Side-chain swaps in a nanobody designed against an archaeal MoaD family protein

The target was a MoaD family protein from Archaea: MTSIVFRTFGNISAITKQNQMSMEFEGCTAEDFLNKLIEEFGEDMKKILFPGGSLSDLIFILINGRNIEGLEGLETKIKDGDTVSVLPMTAGG

The starting nanobody, numbered sequentially like the target, was: DVQLQESGGGLVQAGGSLRLSCAASGSISDDAPFGWWRQAPGKEREFVARILRTGRAVLADSVKGRFTISIDSAENTLALQMNRLKPEDTAVYYCFAAQEGMYWGQGTQVTVSS

Predicted starting complex, target first:
Amino acid sequence: MTSIVFRTFGNISAITKQNQMSMEFEGCTAEDFLNKLIEEFGEDMKKILFPGGSLSDLIFILINGRNIEGLEGLETKIKDGDTVSVLPMTAGG
Amino acid sequence: DVQLQESGGGLVQAGGSLRLSCAASGSISDDAPFGWWRQAPGKEREFVARILRTGRAVLADSVKGRFTISIDSAENTLALQMNRLKPEDTAVYYCFAAQEGMYWGQGTQVTVSS
Repeated sequence: MTSIVFRTFGNISAITKQNQMSMEFEGCTAEDFLNKLIEEFGEDMKKILFPGGSLSDLIFILINGRNIEGLEGLETKIKDGDTVSVLPMTAGG
Repeated sequence: DVQLQESGGGLVQAGGSLRLSCAASGSISDDAPFGWWRQAPGKEREFVARILRTGRAVLADSVKGRFTISIDSAENTLALQMNRLKPEDTAVYYCFAAQEGMYWGQGTQVTVSS
């Protein structure tokens, strides 16, 4: 069970109805966290994150400000107390 | 905080080329996406390209093979080389960076005449 602070932006915030929230999830990877998001928020979240079955090129995932693409991608480990940001690259900021 | 300023836009005939630049003030981490979006009249902004300082780049399918994105780490400057321009490429081009939020430039107009 990994405890993190989840920061949301843009149309992600429209789904969560919050800009920031505490979350716990089973597992330790970015992929495990994204699966938790889909479990919690359903099909609308899945369509934004995985529109073609793989992570959207329009979604960036930062762990403590670091993009997982510069780390181990979806296998990047998340630790207790990390801040995880999900950034949709859509207009309006 | 990061401030972004675009330059290099203008009017060009179809088939021509332009090179856009984006100067960043402030600190951008090595793995923060740094890139370009564009907005055509009456349309929503659409993704064009982004690059990490590690050199890994992603380009939209509509511009793949025609546009090249690069970063000059010494100058803290992002560039977009646009070749074989089409009227469909007419848009305001916005520089962006994504680290703990979204930072946008003010935009530069690119107009491609037929």

All structures and outcomes came from computer prediction, and none was confirmed by experiment.

Round 1 put arginine in place of Asp31 in the binder's CDR1, and predicted engagement with the target faded. The swap reversed a charge, but neither version had a reliable placement on the target, so no contact could explain the result. The starting design remained the parent sequence.

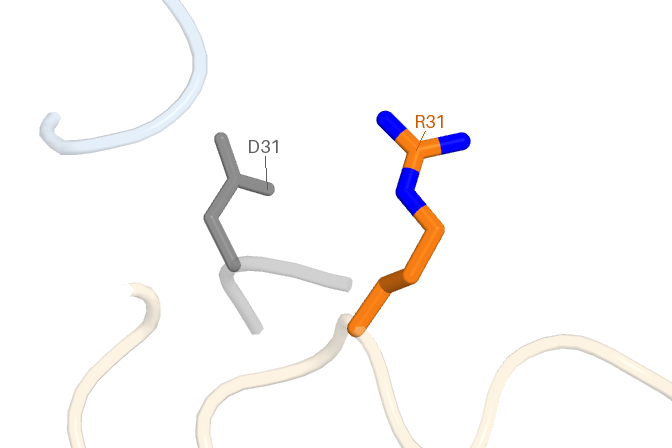
Arginine in place of Asp31, with the old binder laid onto the new pose, the old side chain gray and the new one orange; target residues, otherwise blue, are too distant to appear. These views use one predicted model apiece and draw its polar contacts as dashes; some don't hold up in repeat predictions, and the text doesn't count them.

Round 2 tried tyrosine in place of Asp31 and serine in place of Leu52 in CDR2. The computed verdict was worse binding. Again neither version docked convincingly, and the two swaps, whose effects could not be separated, were dropped.

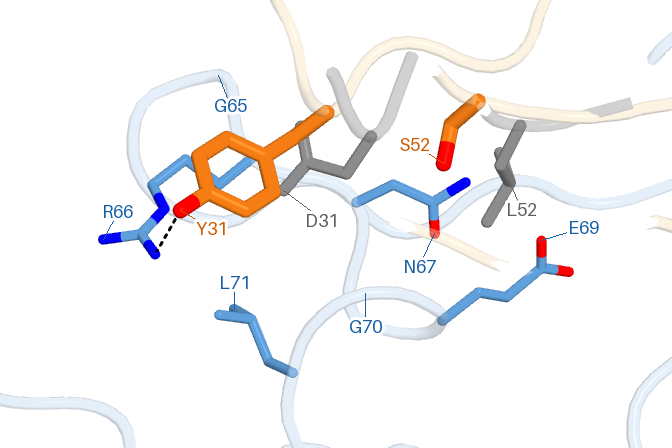
Tyrosine in place of Asp31 and serine in place of Leu52, with target residues including Arg66, Asn67 and Glu69.

When round 3 introduced glutamine in place of Phe96 in CDR3, predicted binding improved greatly. The binder now took a well-defined position, with Gln96 lying against target Met89 and hydrogen bonding to the backbone of target Thr90. An amide can pair with exposed backbone as a phenyl ring cannot, which probably helped anchor the complex. This variant became the parent sequence.

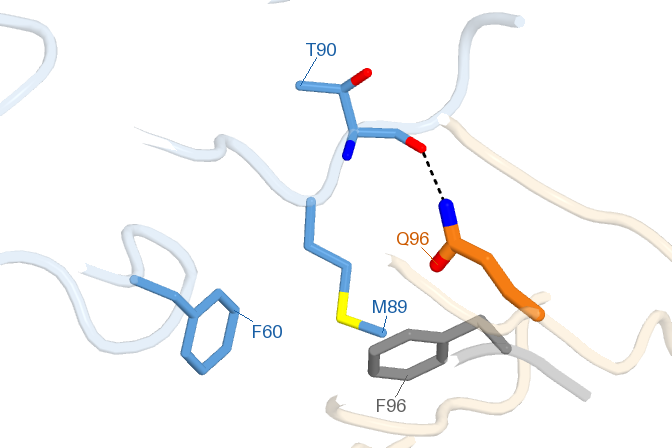
Glutamine in place of Phe96, with target Phe60, Met89 and Thr90.

For round 4, with aspartate in place of Glu100 in CDR3, expected binding was on par with the parent sequence's. Glu100 had formed a salt bridge with target Arg7 and rested on target Phe9, whereas the shorter aspartate hardly reached either. A new contact between binder Met102 and target Pro88 may have compensated. Glutamate stayed.

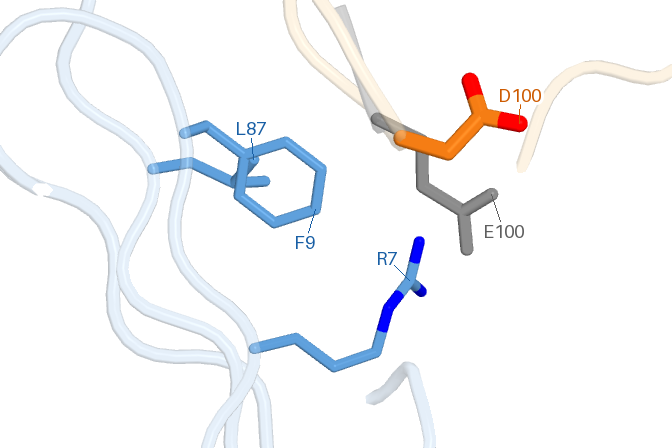
Aspartate in place of Glu100, with target Arg7, Phe9 and Leu87.

Round 5 assessed leucine in place of Met102 in CDR3, and the swap was predicted to be beneficial. Methionine had leaned on target Met89, while leucine settled against target Thr90. The branched, less flexible side chain may have suited this target loop better. It was carried forward.

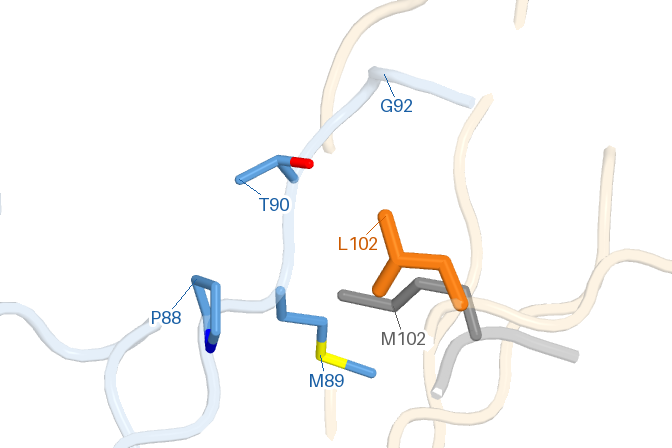
Leucine in place of Met102, with target Pro88, Met89, Thr90 and Gly92.

Given leucine in place of Phe34 in CDR1 and threonine in place of Arg56 in CDR2, binding in round 6 was expected to improve. Position 34 only grazed target Met89 before and after, and threonine gave up arginine's salt bridge with target Glu69 without finding a lasting partner. The contacts did not explain the gain. Both swaps entered the parent sequence.

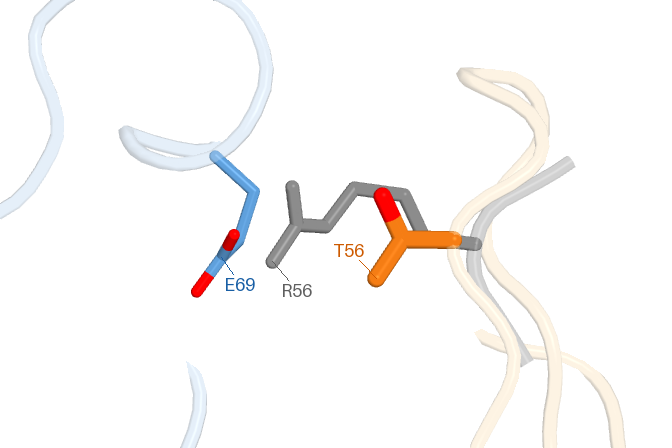
Threonine in place of Arg56, with target Glu69.

Round 7 put isoleucine in place of Gly35 in CDR1, and modelled engagement faded sharply. Glycine had just brushed target Met89, and with isoleucine the binder no longer found a reliable position. There was probably no room for a bulky side chain, and glycine was retained.

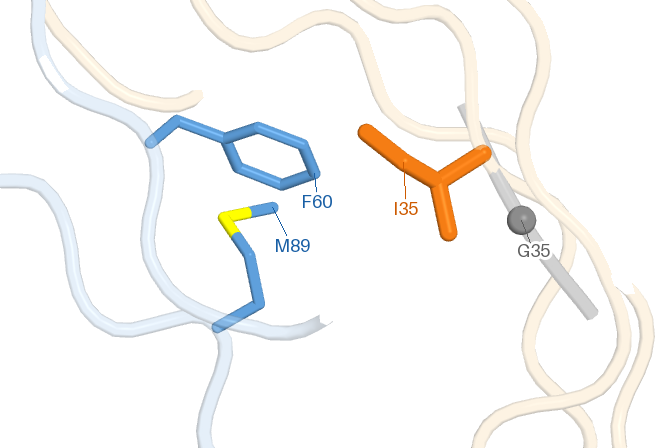
Isoleucine in place of Gly35, with target Phe60 and Met89.

Round 8 tried isoleucine in place of Leu52 and lysine in place of Thr56, and the computed verdict was improved binding. Isoleucine sat against target Phe60 and Glu69, as leucine had. Lys56 made a backbone hydrogen bond to Glu69, where threonine had held no steady contact, and binder Asp31 gained one to target Asn67. A positive charge near Glu69 may also have helped, though neither swap could be credited alone. Both were kept.

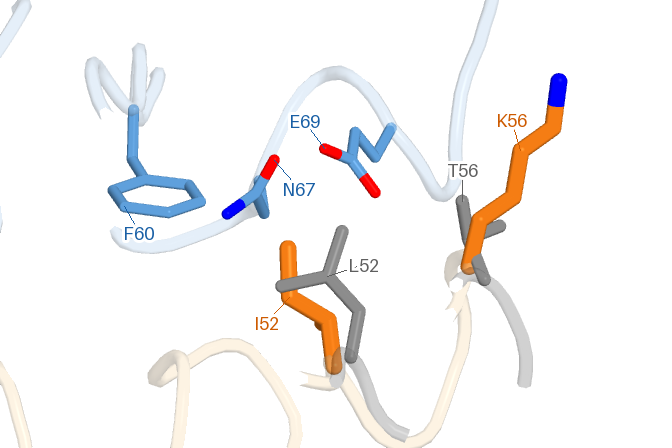
Isoleucine in place of Leu52 and lysine in place of Thr56, with target Phe60, Asn67 and Glu69.

When round 9 introduced aspartate in place of Ile52, predicted binding declined steeply. The contact with target Phe60 vanished, and a negative charge now lay against target Glu69, probably repelling it. The backbone hydrogen bonds of binder Asp31 and Lys56 were lost too, as was the contact of binder Trp37 with target Met89. Isoleucine stayed.

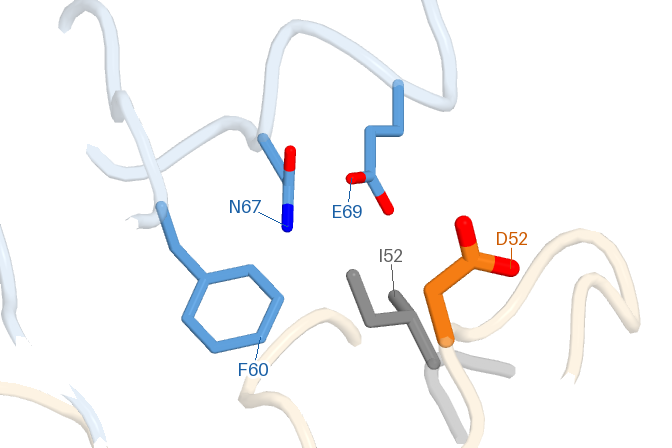
Aspartate in place of Ile52, with target Phe60, Asn67 and Glu69.

For round 10, with leucine in place of Ile52 and phenylalanine in place of Gln96, expected binding was far weaker than the parent sequence's. No dependable complex emerged, and both swaps were discarded. Leu52 had been compatible with docking in earlier parents, so, in light of round 3, the likelier cause was removing glutamine and its hydrogen bond to target Thr90.

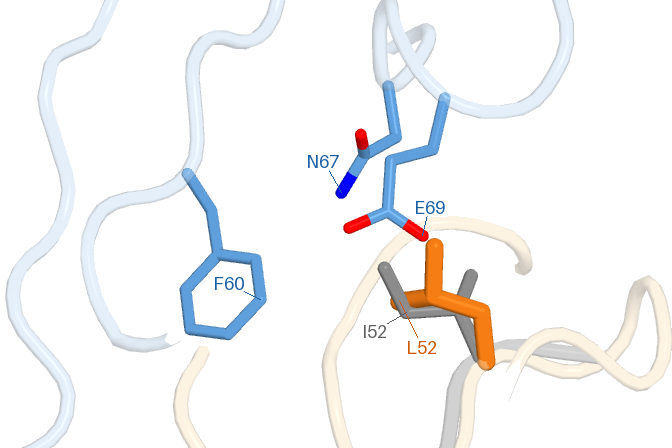
Leucine in place of Ile52, with the variant laid onto the earlier design's pose beside target Phe60, Asn67 and Glu69.

Round 11 assessed isoleucine in place of Thr54 and serine in place of Gly55 in CDR2, and the pair was predicted to be detrimental. The old residues had only skimmed the target. Ile54 now pressed on target Gly70 and Ser55 hydrogen bonded to target Glu69, but binder Lys56 lost its backbone bond to that glutamate. The added contacts may have come at the cost of a favorable loop shape. Neither swap was kept.

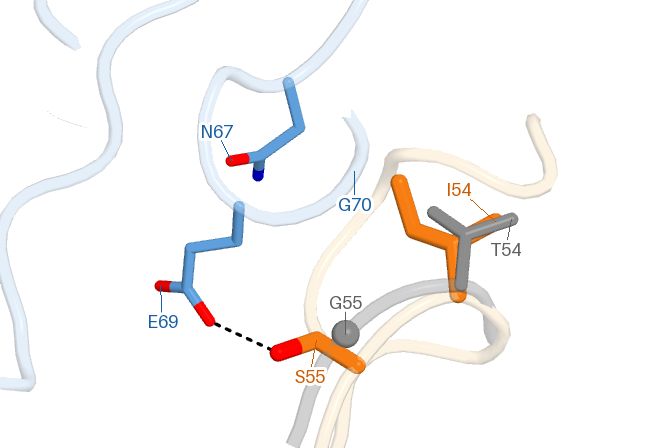
Isoleucine in place of Thr54 and serine in place of Gly55, with target Asn67, Glu69 and Gly70.

Given leucine in place of Pro33 in CDR1, binding in round 12 was expected to be greatly diminished. Leucine still met target Phe60 and Met89, and binder Ala98 gained a contact with Phe60. However, binder Arg50 and Ile52 both came off that ring, and Lys56 lost its bond to target Glu69. Compact, rigid proline probably let its neighbors close around Phe60, and it was retained.

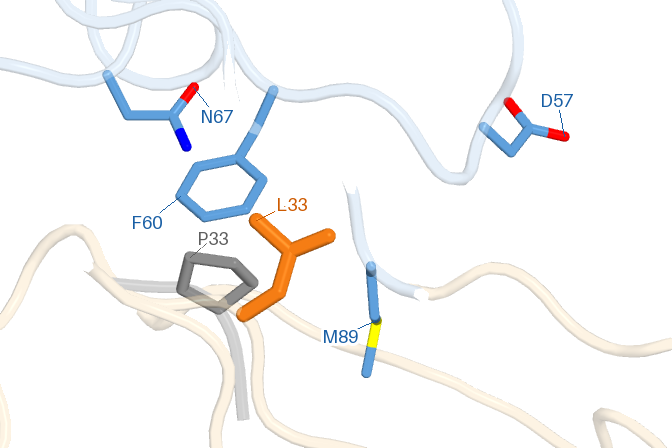
Leucine in place of Pro33, with target Asp57, Phe60, Asn67 and Met89.

Round 13 put glycine in place of Ala32 in CDR1 and glutamine in place of Arg53 in CDR2, and predicted engagement fell sharply. Neither original residue had a lasting target contact, nor did glutamine, while glycine faintly touched target Leu62 and Leu87. Binder Lys56 again lost its bond to target Glu69. The contacts explained little of so large a drop, which may have reflected altered loop shape. The parent sequence was unchanged.

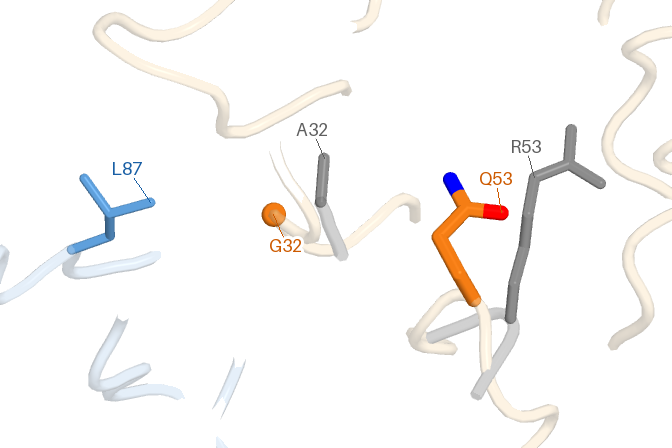
Glycine in place of Ala32 and glutamine in place of Arg53, with target Leu87.

Round 14 tried asparagine in place of Gly35, and the computed verdict was much worse binding. Where glycine had lightly touched target Met89, asparagine left the binder without a credible placement. Polar and hydrophobic replacements had now fared alike, suggesting a need for small size or for glycine's backbone freedom. The swap was dropped.

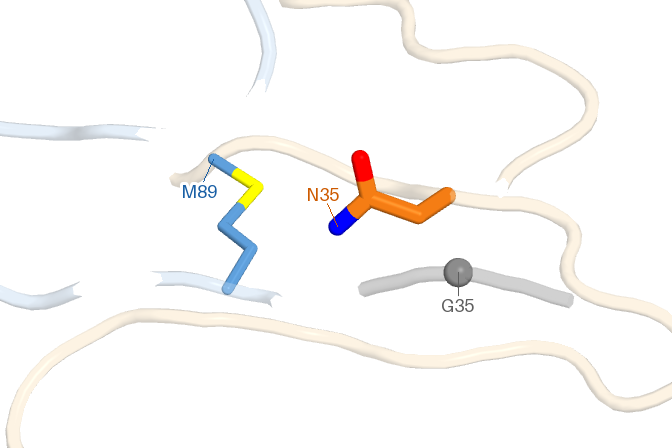
Asparagine in place of Gly35, with target Met89.

When round 15 introduced isoleucine in place of Arg50 in CDR2 and threonine in place of Glu100, predicted binding declined severely. Arg50 had formed a salt bridge with target Glu69, hydrogen bonded to the backbone of target Asp57 and lain across target Phe60 and Met89. Glu100 had paired with target Arg7. Removing both charged partners plausibly explained why the variant had no settled position, though each one's share was unknown. Both originals stayed.

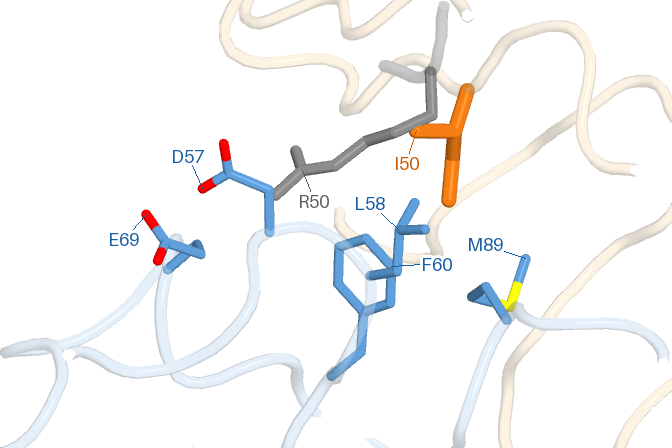
Isoleucine in place of Arg50, with target Asp57, Leu58, Phe60, Glu69 and Met89.

For round 16, with tryptophan in place of Gln99 in CDR3, expected binding was about level with the parent sequence's. Glutamine had scarcely reached target Leu87, while the large indole rested on target Leu62 and Gly65. The extra contact brought no evident benefit, and the swap was not adopted.

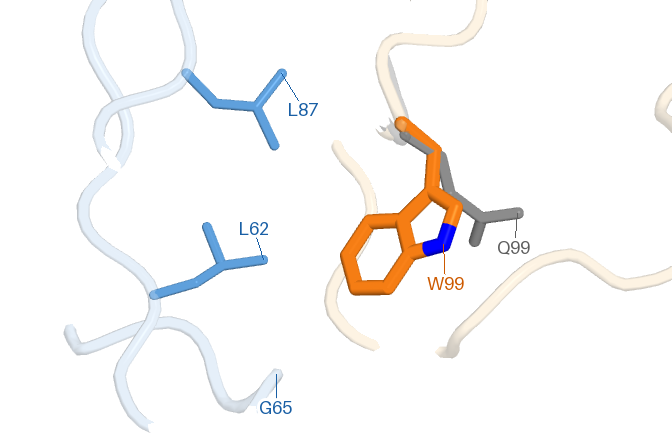
Tryptophan in place of Gln99, with target Leu62, Gly65 and Leu87.

The best design came from round 8, carried Leu34, Ile52, Lys56, Gln96 and Leu102, and was predicted to bind far better than the start: DVQLQESGGGLVQAGGSLRLSCAASGSISDDAPLGWWRQAPGKEREFVARIIRTGKAVLADSVKGRFTISIDSAENTLALQMNRLKPEDTAVYYCQAAQEGLYWGQGTQVTVSS

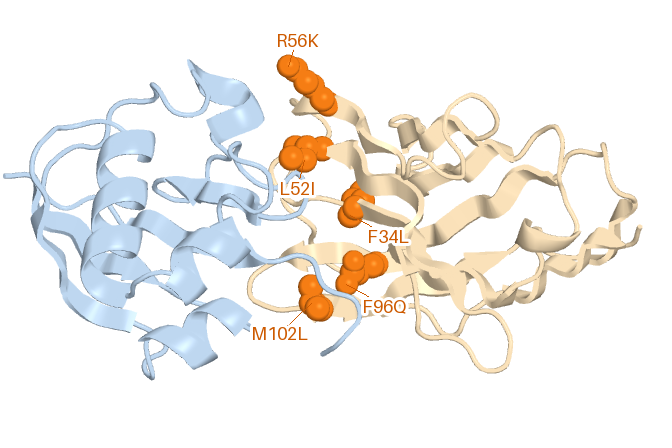
The whole final complex, with the target pale blue, the binder pale orange and the side chains that differ from the start as orange spheres.

Overall, the predictions favored close nonpolar packing around target Phe60 and Met89, supported by polar anchors. Binder Pro33 and Arg50 met both residues, and hydrophobic Ile52 also covered Phe60. The clearest single gain came from an amide at binder position 96, which bonded to the backbone of target Thr90, and leucine at 102 helped beside it. Binder framework residues Trp37 and Trp104 lined the same target loop. Binder Phe47, Val58 and Ala98 rested on target Leu58, Asp57 and Leu87 respectively, although these positions, like the tryptophans, were never varied.

Around that core, the favored design had complementary charges: binder Arg50 for target Glu69, binder Asp31 for target Arg66 and binder Glu100 for target Arg7, though aspartate did about as well at 100. Binder Lys56 added a backbone bond to Glu69 that several poorer variants lacked. In the binder, the predictions argued against phenylalanine at 96, an acid at 52, leucine at 33 and larger residues in place of Gly35. They also favored leaving the pairs Ala32 and Arg53, and Thr54 and Gly55, as they were, even though these had little direct contact with the target.